Side chains at a serine-rich helical site: a minibinder against a DUF3168 domain protein

One phenylalanine gives this site its character. It sits on a target helix among small, polar serines, an aromatic side chain that a binder can cover with greasy ones. The target is a DUF3168 domain-containing protein from Dyadobacter, and the binder is a 68-residue minibinder built mostly of helices.

Target sequence: MITRAFIQKLLATSFVTSLVGSRIYPNVIKENATLPAVYVFADGMEDESCYDPESTKNGSVEIGVYAGSYAEASNVMSAIRLSLDKFSGVVSGVGIVIMSGQEVTDGFDEKLKAHIKVVEYSALAEAR
Starting binder sequence: NNNSSGGVSAEEIERALRIIEPRLSKREVARIKKALGEGDVLEALRLFLQYFNKLPYNDQEEIKYLAQ

Modelled complex:
Amino acid sequence: MITRAFIQKLLATSFVTSLVGSRIYPNVIKENATLPAVYVFADGMEDESCYDPESTKNGSVEIGVYAGSYAEASNVMSAIRLSLDKFSGVVSGVGIVIMSGQEVTDGFDEKLKAHIKVVEYSALAEAR
Amino acid sequence: NNNSSGGVSAEEIERALRIIEPRLSKREVARIKKALGEGDVLEALRLFLQYFNKLPYNDQEEIKYLAQ
């Protein structure tokens, strides 16, 4: 639910899709993926009260960017943050409130020959 | 307008440019506007993000706030 809402918000953001197209994947990026690409991984209690329609769910969401250069990875990350930081609204029937993101350690994936940038978000979600 | 899905429009970049413009040099602004005038909206976006990434942290945070 929250992973899907994040992906849909990014897919609706032209700054993001102009750089990565639809290459925004749940959980993992496959080893032969076209770059640049983005993964969205939710960690938390997404289904804590599945029958309570007014229940608010908290979660941590990790978003990673893989790109062929550090400049490209940085551009994609900035587009993501412009889309998500402090966003409040309804996405695909889910009300979400997203806190400011916190970027974590940058990296490099030798197998993909890709620069990695990662941001972590805290978010609140309520099914509508 | 002529991009039906997934693409940034020149209008979107122009709106973002108005927000970031006080933080950029006149030459940086001119380069983004040149790309827009040539119809290369993807290059305009890349320049916008490149210049945004080079701004001091506090300026970046202010622009994210204003871009809500």
């Amino acid at each position: 639910m929250i992973t899907r809402a994040f992906i849909q918000k990014l897919l609706a953001t032209s700054f993001v899709t102009s750089l990565v197209g639809s290459r925004i994947y749940p959980n993992v990026i496959k080893e032969n993926a076209t770059l640049p690409a983005v993964y969205v991984f939710a960690d938390g209690m997404e289904d804590e009260s599945c029958y309570d329609p007014e229940s608010t769910k908290n979660g941590s969401v990790e978003i990673g960017v893989y790109a062929g250069s550090y400049a490209e990875a940085s551009n994609v990350m900035s587009a993501i943050r412009l889309s998500l930081d402090k966003f409040s609204g309804v996405v695909s029937g889910v009300g979400i409130v997203i806190m400011s993101g916190q970027e974590v350690t940058d990296g490099f994936d030798e197998k993909l020959k890709a620069h990695i940038k990662v941001v972590e978000y805290s978010a609140l979600a309520e099914a509508r | 307008n002529n991009n039906s899905s997934g693409g940034v429009s020149a209008e979107e970049i122009e709106r973002a440019l108005r927000i970031i413009e006080p933080r950029l040099s006149k030459r940086e602004v001119a380069r983004i506007k040149k790309a827009l005038g040539e119809g290369d909206v993807l290059e305009a976006l890349r320049l916008f993000l490149q210049y945004f990434n080079k701004l001091p942290y506090n300026d970046q945070e202010e622009i994210k706030y204003l871009a809500q």

The phenylalanine is target Phe15, with Ser14, Thr17, Ser18 and Leu19 close by. A second target helix supplies Ser74, Asn75, Ser78, Ala79, Arg81 and Leu82, and beyond it come Asp85 and Lys86. In the starting design, binder helix 3 lies across much of this surface with Leu42, Leu45, Phe48, Leu49 and Asn53. Helix 1 contributes Glu12 and Ala16, and helix 4 contributes Glu61 and Lys64.

The structures and rankings here are all computed: they are a prediction model's reasonable guesses, and nothing has been measured. Each mutant is compared with the working design, meaning the best-ranked binder so far, and replaces it only by ranking higher.

1. The first mutant is Arg46Gln/Asn53Phe, both on binder helix 3. Arg46 only grazes target Leu19 and Asn75, while Asn53 hydrogen-bonds to target Ser78. Can an aromatic ring take the place of that small polar side chain? Result: the mutant ranks far lower, and the starting design remains the working design. The model finds no placement it trusts, so there are no new contacts to read. Phe53 probably suits a serine-lined patch poorly, since it cannot hydrogen-bond through its side chain, but the two mutations are not separated.

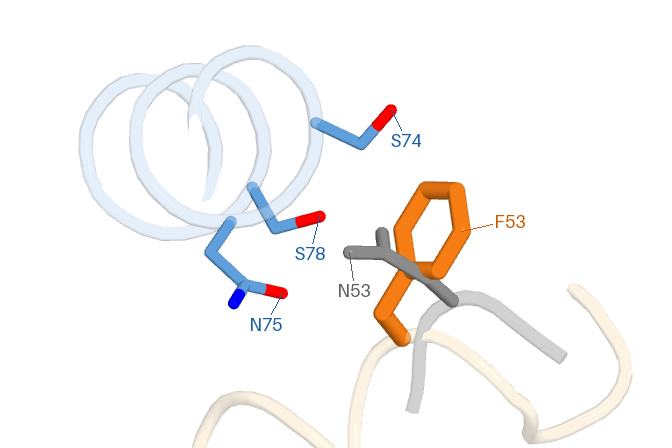
Asn53Phe on the binder, with target Ser74, Asn75 and Ser78; the old side chain is gray, the new one orange and the target's residues blue. These views use one predicted model apiece and draw its polar contacts as dashes; only those that persist from model to model count as bonds in the text.

2. Leu45, in the middle of binder helix 3, rests against target Phe15 and Leu19. The next mutant is Leu45Asn, similar in size but polar. Does the site accept an amide here? Result: it ranks far lower and is not kept. The predicted pose is no longer reliable. The likely reason is polarity: an amide is a poor partner for an aromatic ring and a leucine.

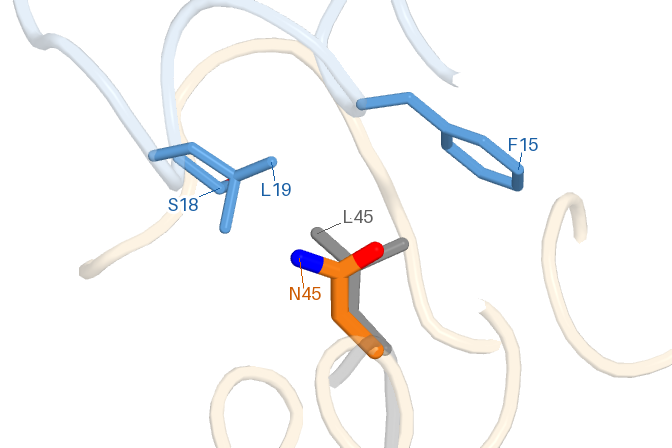
Leu45Asn laid onto the earlier design's pose, with target Phe15, Ser18 and Leu19.

3. Leu45Met keeps the same position greasy but swaps a branched side chain for a longer, more flexible one. The leucine's contacts are again target Phe15 and Leu19. Is being hydrophobic enough? Result: the mutant ranks lower, a plain loss though not among the largest, and Leu45 stays. The model gives no dependable pose. Since methionine is also hydrophobic, shape and flexibility may matter here as well as greasiness.

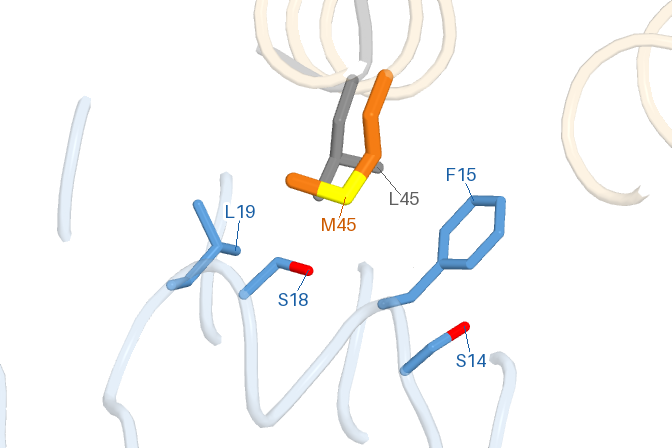
Leu45Met, with target Ser14, Phe15, Ser18 and Leu19.

4. Asn53Gln/Ala67Val changes two helices at once. Asn53 on helix 3 hydrogen-bonds to target Ser78; Ala67, near the end of helix 4, has no steady contact with the target. What do one extra carbon on the amide and a bulkier aliphatic side chain do? Result: the mutant ranks higher, and both mutations carry forward in the new working design. Gln53 now lies against target Ser74 and Ser78 and hydrogen-bonds to Asn75, Val67 lightly touches Phe15, and the binder's unchanged Ile13 also settles on Phe15. The longer amide plausibly reaches more of the polar patch, but the gain belongs to the pair.

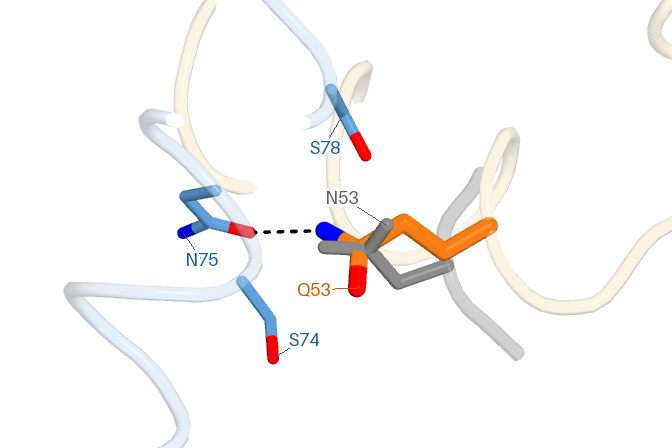
Asn53Gln, with target Ser74, Asn75 and Ser78.

5. Glu12Asp/Phe52Arg joins a mild mutation to a drastic one. Glu12, on helix 1, hydrogen-bonds to target Ser14. Phe52, on helix 3, covers target Leu82. Can a shorter acid and a positive charge do these jobs? Result: the mutant ranks far lower, and the working design is unchanged. No confident arrangement emerges. Putting a charge where an aromatic ring covered a leucine is a likely cause, though the shortened acid may share the blame.

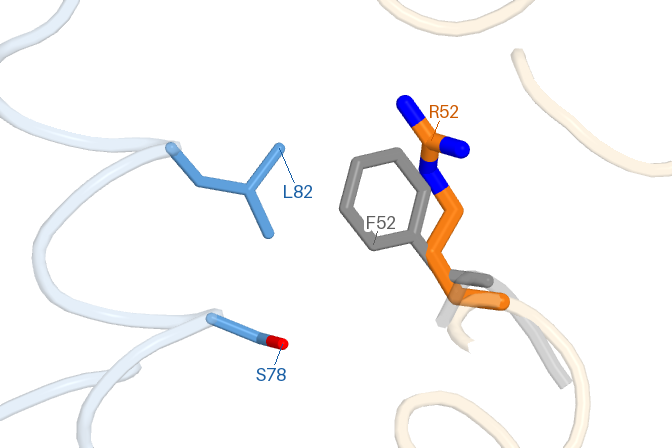
Phe52Arg laid onto the earlier design's pose, with target Ser78 and Leu82.

6. Back at position 45, the mutant is Leu45Asp, which puts a negative charge where leucine meets target Phe15 and Leu19. How does a charge fare there? Result: it ranks far lower, and Leu45 is retained. The model cannot settle the complex. Aspartate would probably have to give up water to sit against two hydrophobic side chains, with no opposite charge recorded there to repay it.

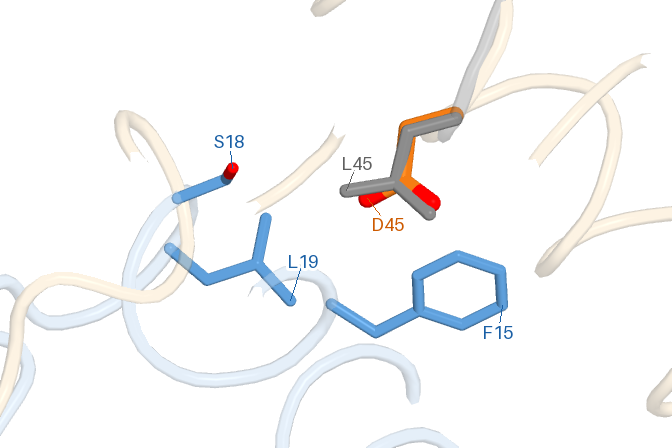
Leu45Asp laid onto the earlier design's pose, with target Phe15, Ser18 and Leu19.

7. Gly7Gln/Glu61Ser touches both ends of the binder. Gly7, in the opening loop, brushes target Ser14 and Ser18. Glu61, on helix 4, forms a salt bridge with target Lys86 but also sits near the like-charged Asp85. What happens when that charge is removed? Result: the ranking hardly moves, so neither mutation is kept. Gln7 lightly touches Ser14, Thr17 and Ser18, and Ser61 only grazes Lys86. Elsewhere, binder Gln68 gains contact with target Ser83, including a hydrogen bond to its backbone, while Ile13 leaves Phe15. Losing both an attraction and a repulsion may roughly cancel out.

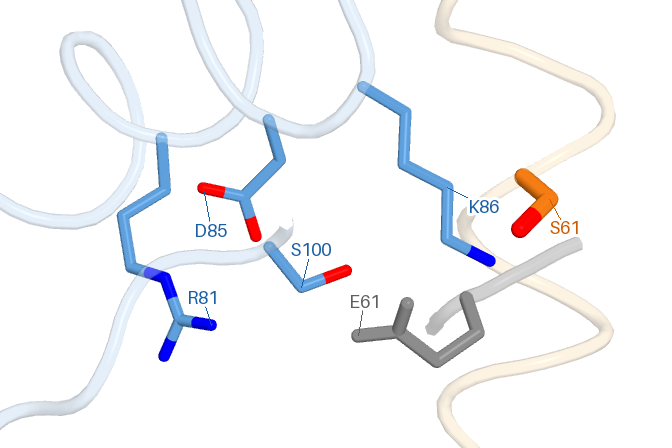
Glu61Ser, with target Arg81, Asp85, Lys86 and Ser100.

8. Leu45Phe sets an aromatic side chain against an aromatic target residue, in place of the leucine that covers Phe15 and Leu19. Would ring against ring serve better? Result: this mutant ranks far lower, and leucine stays. Its predicted pose is not trustworthy. Phenylalanine is as greasy as leucine but bulkier and flat, so limited room is a reasonable inference.

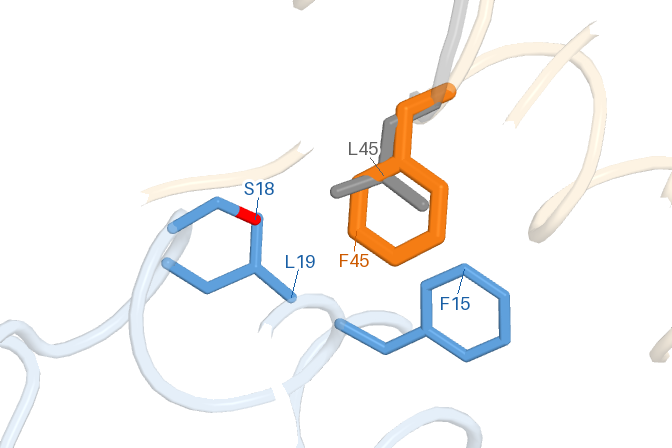
Leu45Phe, with target Phe15, Ser18 and Leu19.

9. Glu12Thr/Leu45Tyr pairs a helix 1 mutation with another aromatic at position 45. Glu12 hydrogen-bonds to target Ser14, and Leu45 lies on target Phe15 and Leu19. Can a ring carrying a hydroxyl group do better among the serines? Result: the pair ranks far lower and is dropped. Again the model offers no firm pose. Tyrosine is large as well as partly polar, which fits the pattern at position 45, but the loss of Glu12 could also contribute.

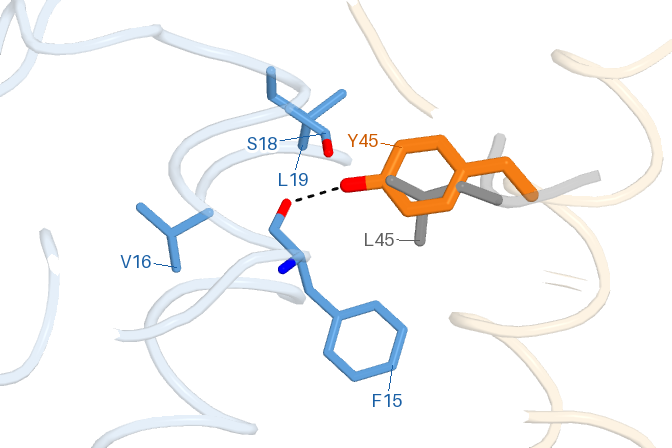
Leu45Tyr, with target Phe15, Val16, Ser18 and Leu19.

10. Leu45Met returns, this time in a working design that carries Gln53 and Val67. Leu45 still covers target Phe15 and Leu19. Does the new background make methionine acceptable? Result: no, it ranks far lower, a bigger drop than in the earlier background, and Leu45 stays. The pose is once more uncertain. Methionine's flexibility remains a possible reason, but the contacts do not explain why the loss is larger.

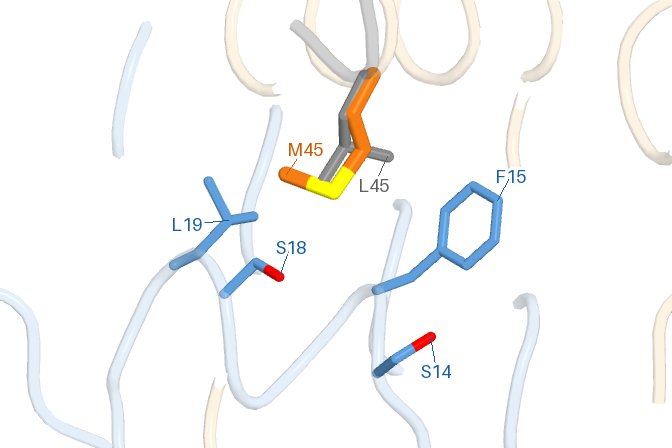
Leu45Met in the later background, with target Ser14, Phe15, Ser18 and Leu19.

11. Leu42Ile is a subtle change on helix 3, one turn before Leu45. Leu42 sits against target Ser18. Does moving the branch point of an aliphatic side chain matter here? Result: the mutant ranks about level, and Leu42 is kept. Ile42 rests on Ser18 just as leucine did. The two side chains match in size and greasiness, which probably accounts for the tie.

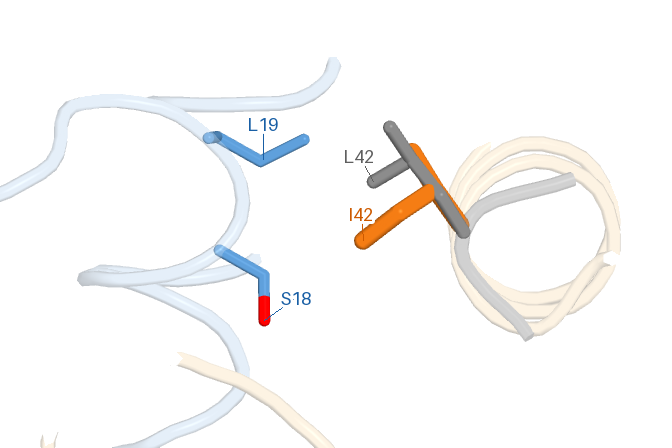
Leu42Ile, with target Ser18 and Leu19.

12. Ala16Leu enlarges a small side chain on helix 1, where Ala16 only skims target Phe15. Does more hydrophobic bulk beside the ring help? Result: it ranks higher, and Leu16 joins the working design. Yet Leu16 itself still only skims Phe15. Binder Phe52 now lies on target Ser78, while Ile13 and Phe48 give up their contacts with Phe15. Added greasy bulk near the ring may help, but the listed contacts do not really explain the gain.

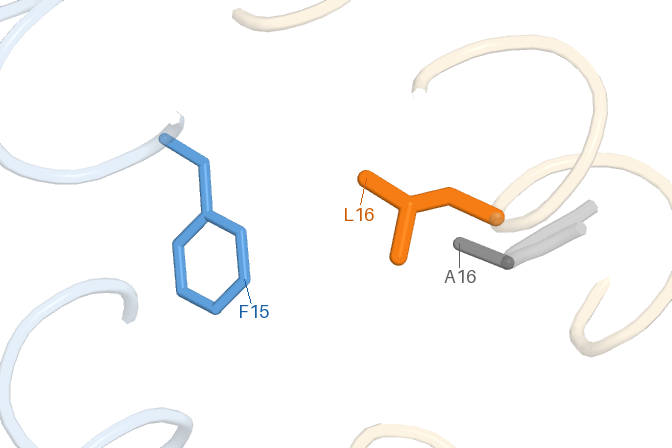
Ala16Leu, with target Phe15.

13. Asn58Ala, on helix 4, trims a polar side chain that has no steady contact with the target. Does a residue outside the interface affect the ranking? Result: the mutant is about equal to the working design, and Asn58 remains. Ala58 has no steady target contact either, so little change is what one would expect.

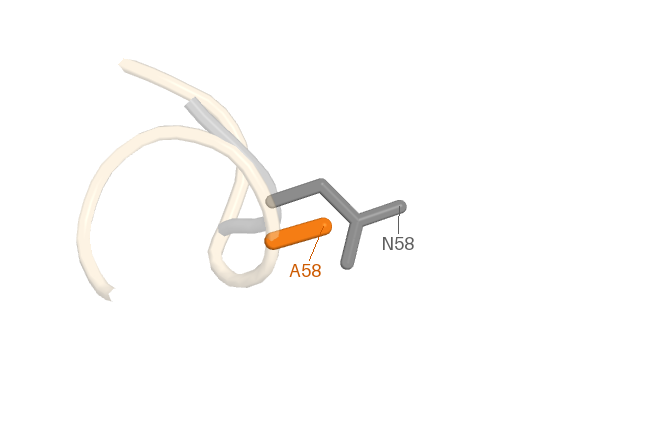
Asn58Ala on the binder, with no target residue close enough to be drawn.

14. Phe48Pro/Phe52Trp changes two aromatics on helix 3. Phe48 lightly touches target Leu82, and Phe52 covers target Ser78 and Leu82. Can the helix take a proline, and the site a larger ring? Result: the mutant ranks far lower, and both phenylalanines stay. The model has no reliable pose for it. Proline commonly disrupts helices, so it is a strong suspect, but the tryptophan is not tested alone.

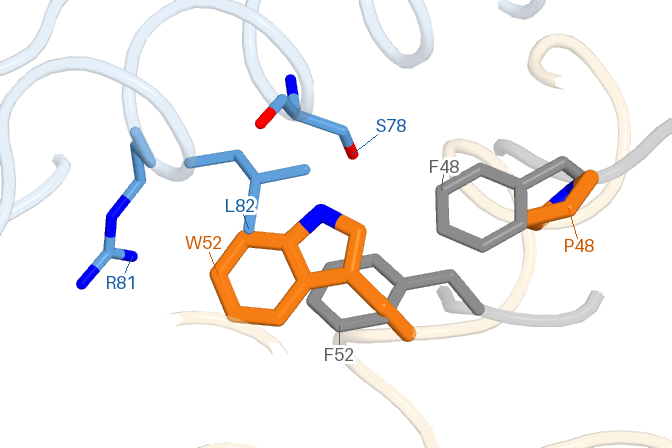
Phe48Pro/Phe52Trp, with target Ser78, Arg81 and Leu82.

15. Lys64Ile removes a positive charge from helix 4. Lys64 forms a salt bridge with target Asp85 but also sits near the like-charged Arg81. Is a greasy side chain worth more than that mixed set of charges? Result: the mutant ranks higher, and Ile64 is carried forward. It lies against target Arg81, Leu82 and Asp85, and binder Gln60 gains a hydrogen bond to Arg81. Relief from the repulsion, together with hydrophobic contact on Leu82, plausibly outweighs the lost salt bridge.

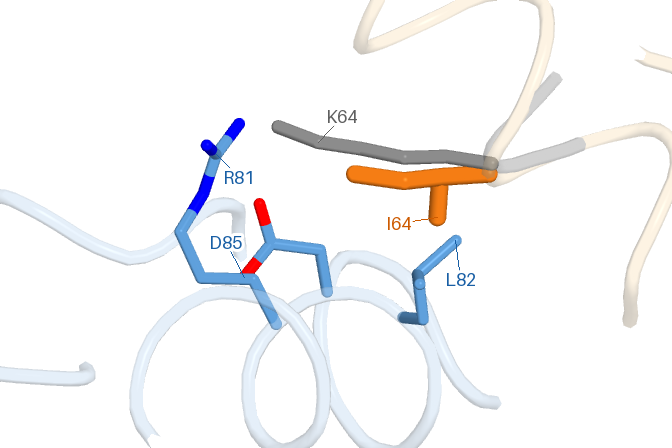
Lys64Ile, with target Arg81, Leu82 and Asp85.

16. Gln50Tyr places a large aromatic on helix 3, where Gln50 only grazes target Asn75. Does extra surface at this edge find anything to hold? Result: the ranking is essentially unchanged, and Gln50 is kept. Tyr50 also does no more than graze Asn75, so the added size seems to gain no real contact.

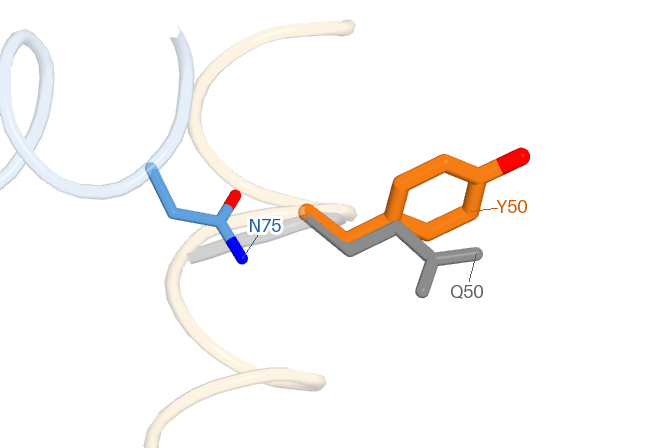
Gln50Tyr, with target Asn75.

17. Leu16Phe/Leu49Met alters two greasy positions. Leu16, on helix 1, skims target Phe15; Leu49, on helix 3, lies on target Asn75, Ser78 and Ala79. Do a ring and a more flexible chain cover more? Result: they do, but the mutant ranks only about the same, and both leucines stay. Phe16 now rests fully on Phe15, and Met49 adds Phe15 and Leu82 to its contacts. A longer contact list does not guarantee a higher ranking; methionine's flexibility may offset some of the benefit.

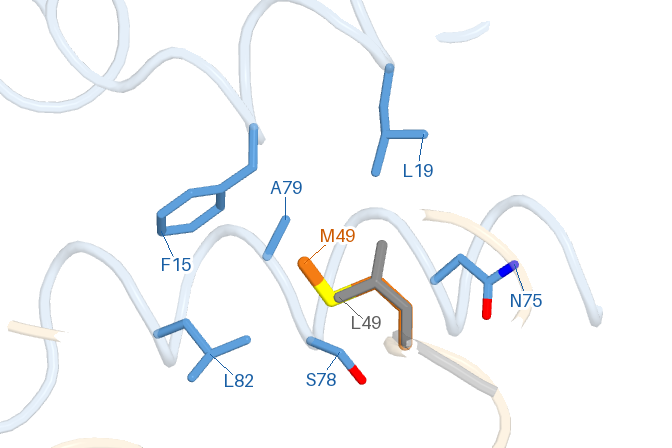
Leu49Met, with target Phe15, Leu19, Asn75, Ser78, Ala79 and Leu82.

18. Leu16Gly/Ile64Leu strips the side chain at one position and moves a branch at the other. Leu16 skims target Phe15, while Ile64 lies on target Arg81, Leu82 and Asp85. Which matters more, the bulk or its exact shape? Result: the mutant ranks far lower, and the working design stands. No dependable pose is predicted. Glycine tends to loosen helices and leaves no side chain near Phe15, so it is the likelier cause, but the pair cannot settle the question.

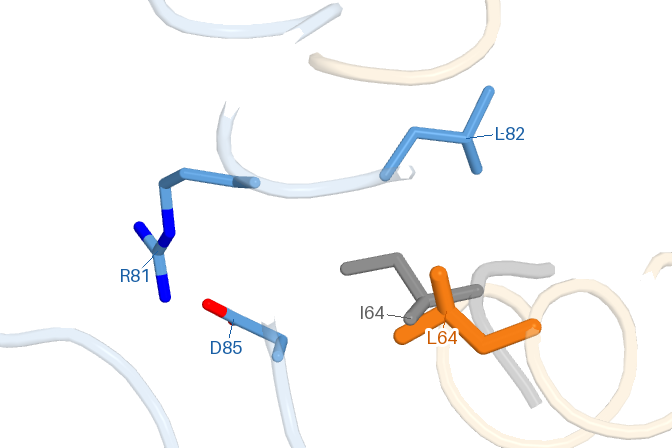
Ile64Leu, with target Arg81, Leu82 and Asp85.

19. Gln53Thr/Gln60Trp replaces two amides. Gln53, on helix 3, lies on target Ser74 and hydrogen-bonds to Asn75; Gln60, on helix 4, hydrogen-bonds to target Arg81. Can a shorter hydroxyl and a broad ring stand in? Result: the mutant ranks far lower, and both glutamines stay. Thr53 hydrogen-bonds to Ser78 but loses Ser74 and Asn75. Trp60 lies on Arg81, and Ile64 no longer does. Threonine's shorter reach and the bulky ring's displacement of Ile64 are both plausible reasons, and neither is isolated.

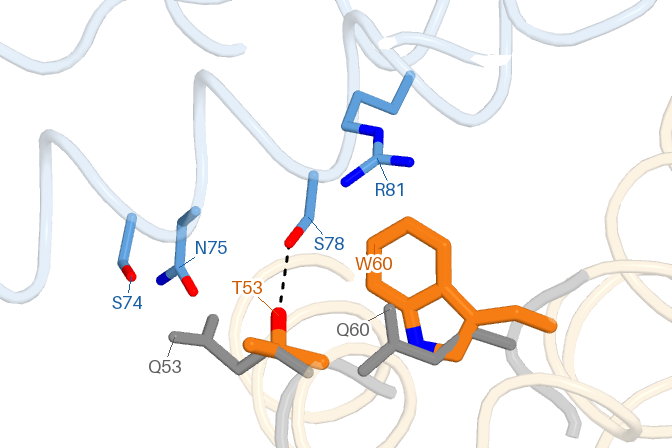
Gln53Thr/Gln60Trp, with target Ser74, Asn75, Ser78 and Arg81.

The best-ranked design therefore carries Ala16Leu, Asn53Gln, Lys64Ile and Ala67Val, and it ranks far higher than the starting design.

Final binder sequence: NNNSSGGVSAEEIERLLRIIEPRLSKREVARIKKALGEGDVLEALRLFLQYFQKLPYNDQEEIIYLVQ

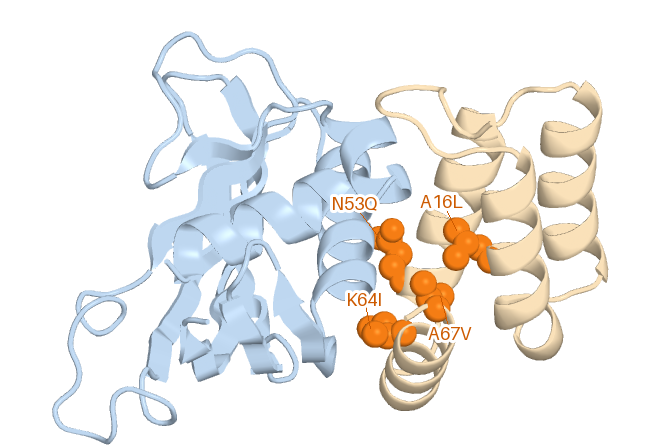
The whole final complex, with the target in pale blue, the binder in pale orange, and the side chains that differ from the start as orange spheres.

What does this target want from a binder? The predictions favor a greasy ridge on helix 3, framed by well-placed polar groups. Position 45, against target Phe15 and Leu19, is the strictest: leucine outranks asparagine, aspartate, methionine and phenylalanine, each tried alone, and tyrosine fails in company. Position 42 needs an aliphatic side chain, and leucine or isoleucine will do. Position 49 also favors a hydrophobic one; methionine is tolerated there alongside Phe16.

Beside the serines and Asn75, position 53 appears to favor a glutamine, although every mutation there came with another. On helix 4, isoleucine at 64 is expected to serve better than lysine, because it covers Leu82 and avoids setting a positive charge near Arg81. Leucine at 16 is favored over alanine, for reasons the contacts leave unclear, and valine at 67 belongs to a successful pair.

What should be avoided? Polar, charged or oversized side chains at 45 come first. Proline at 48, arginine at 52 and glycine at 16 also look risky, though each was tried only with a partner. Positions 50 and 58 seem to matter little, so they offer room for changes made for other reasons.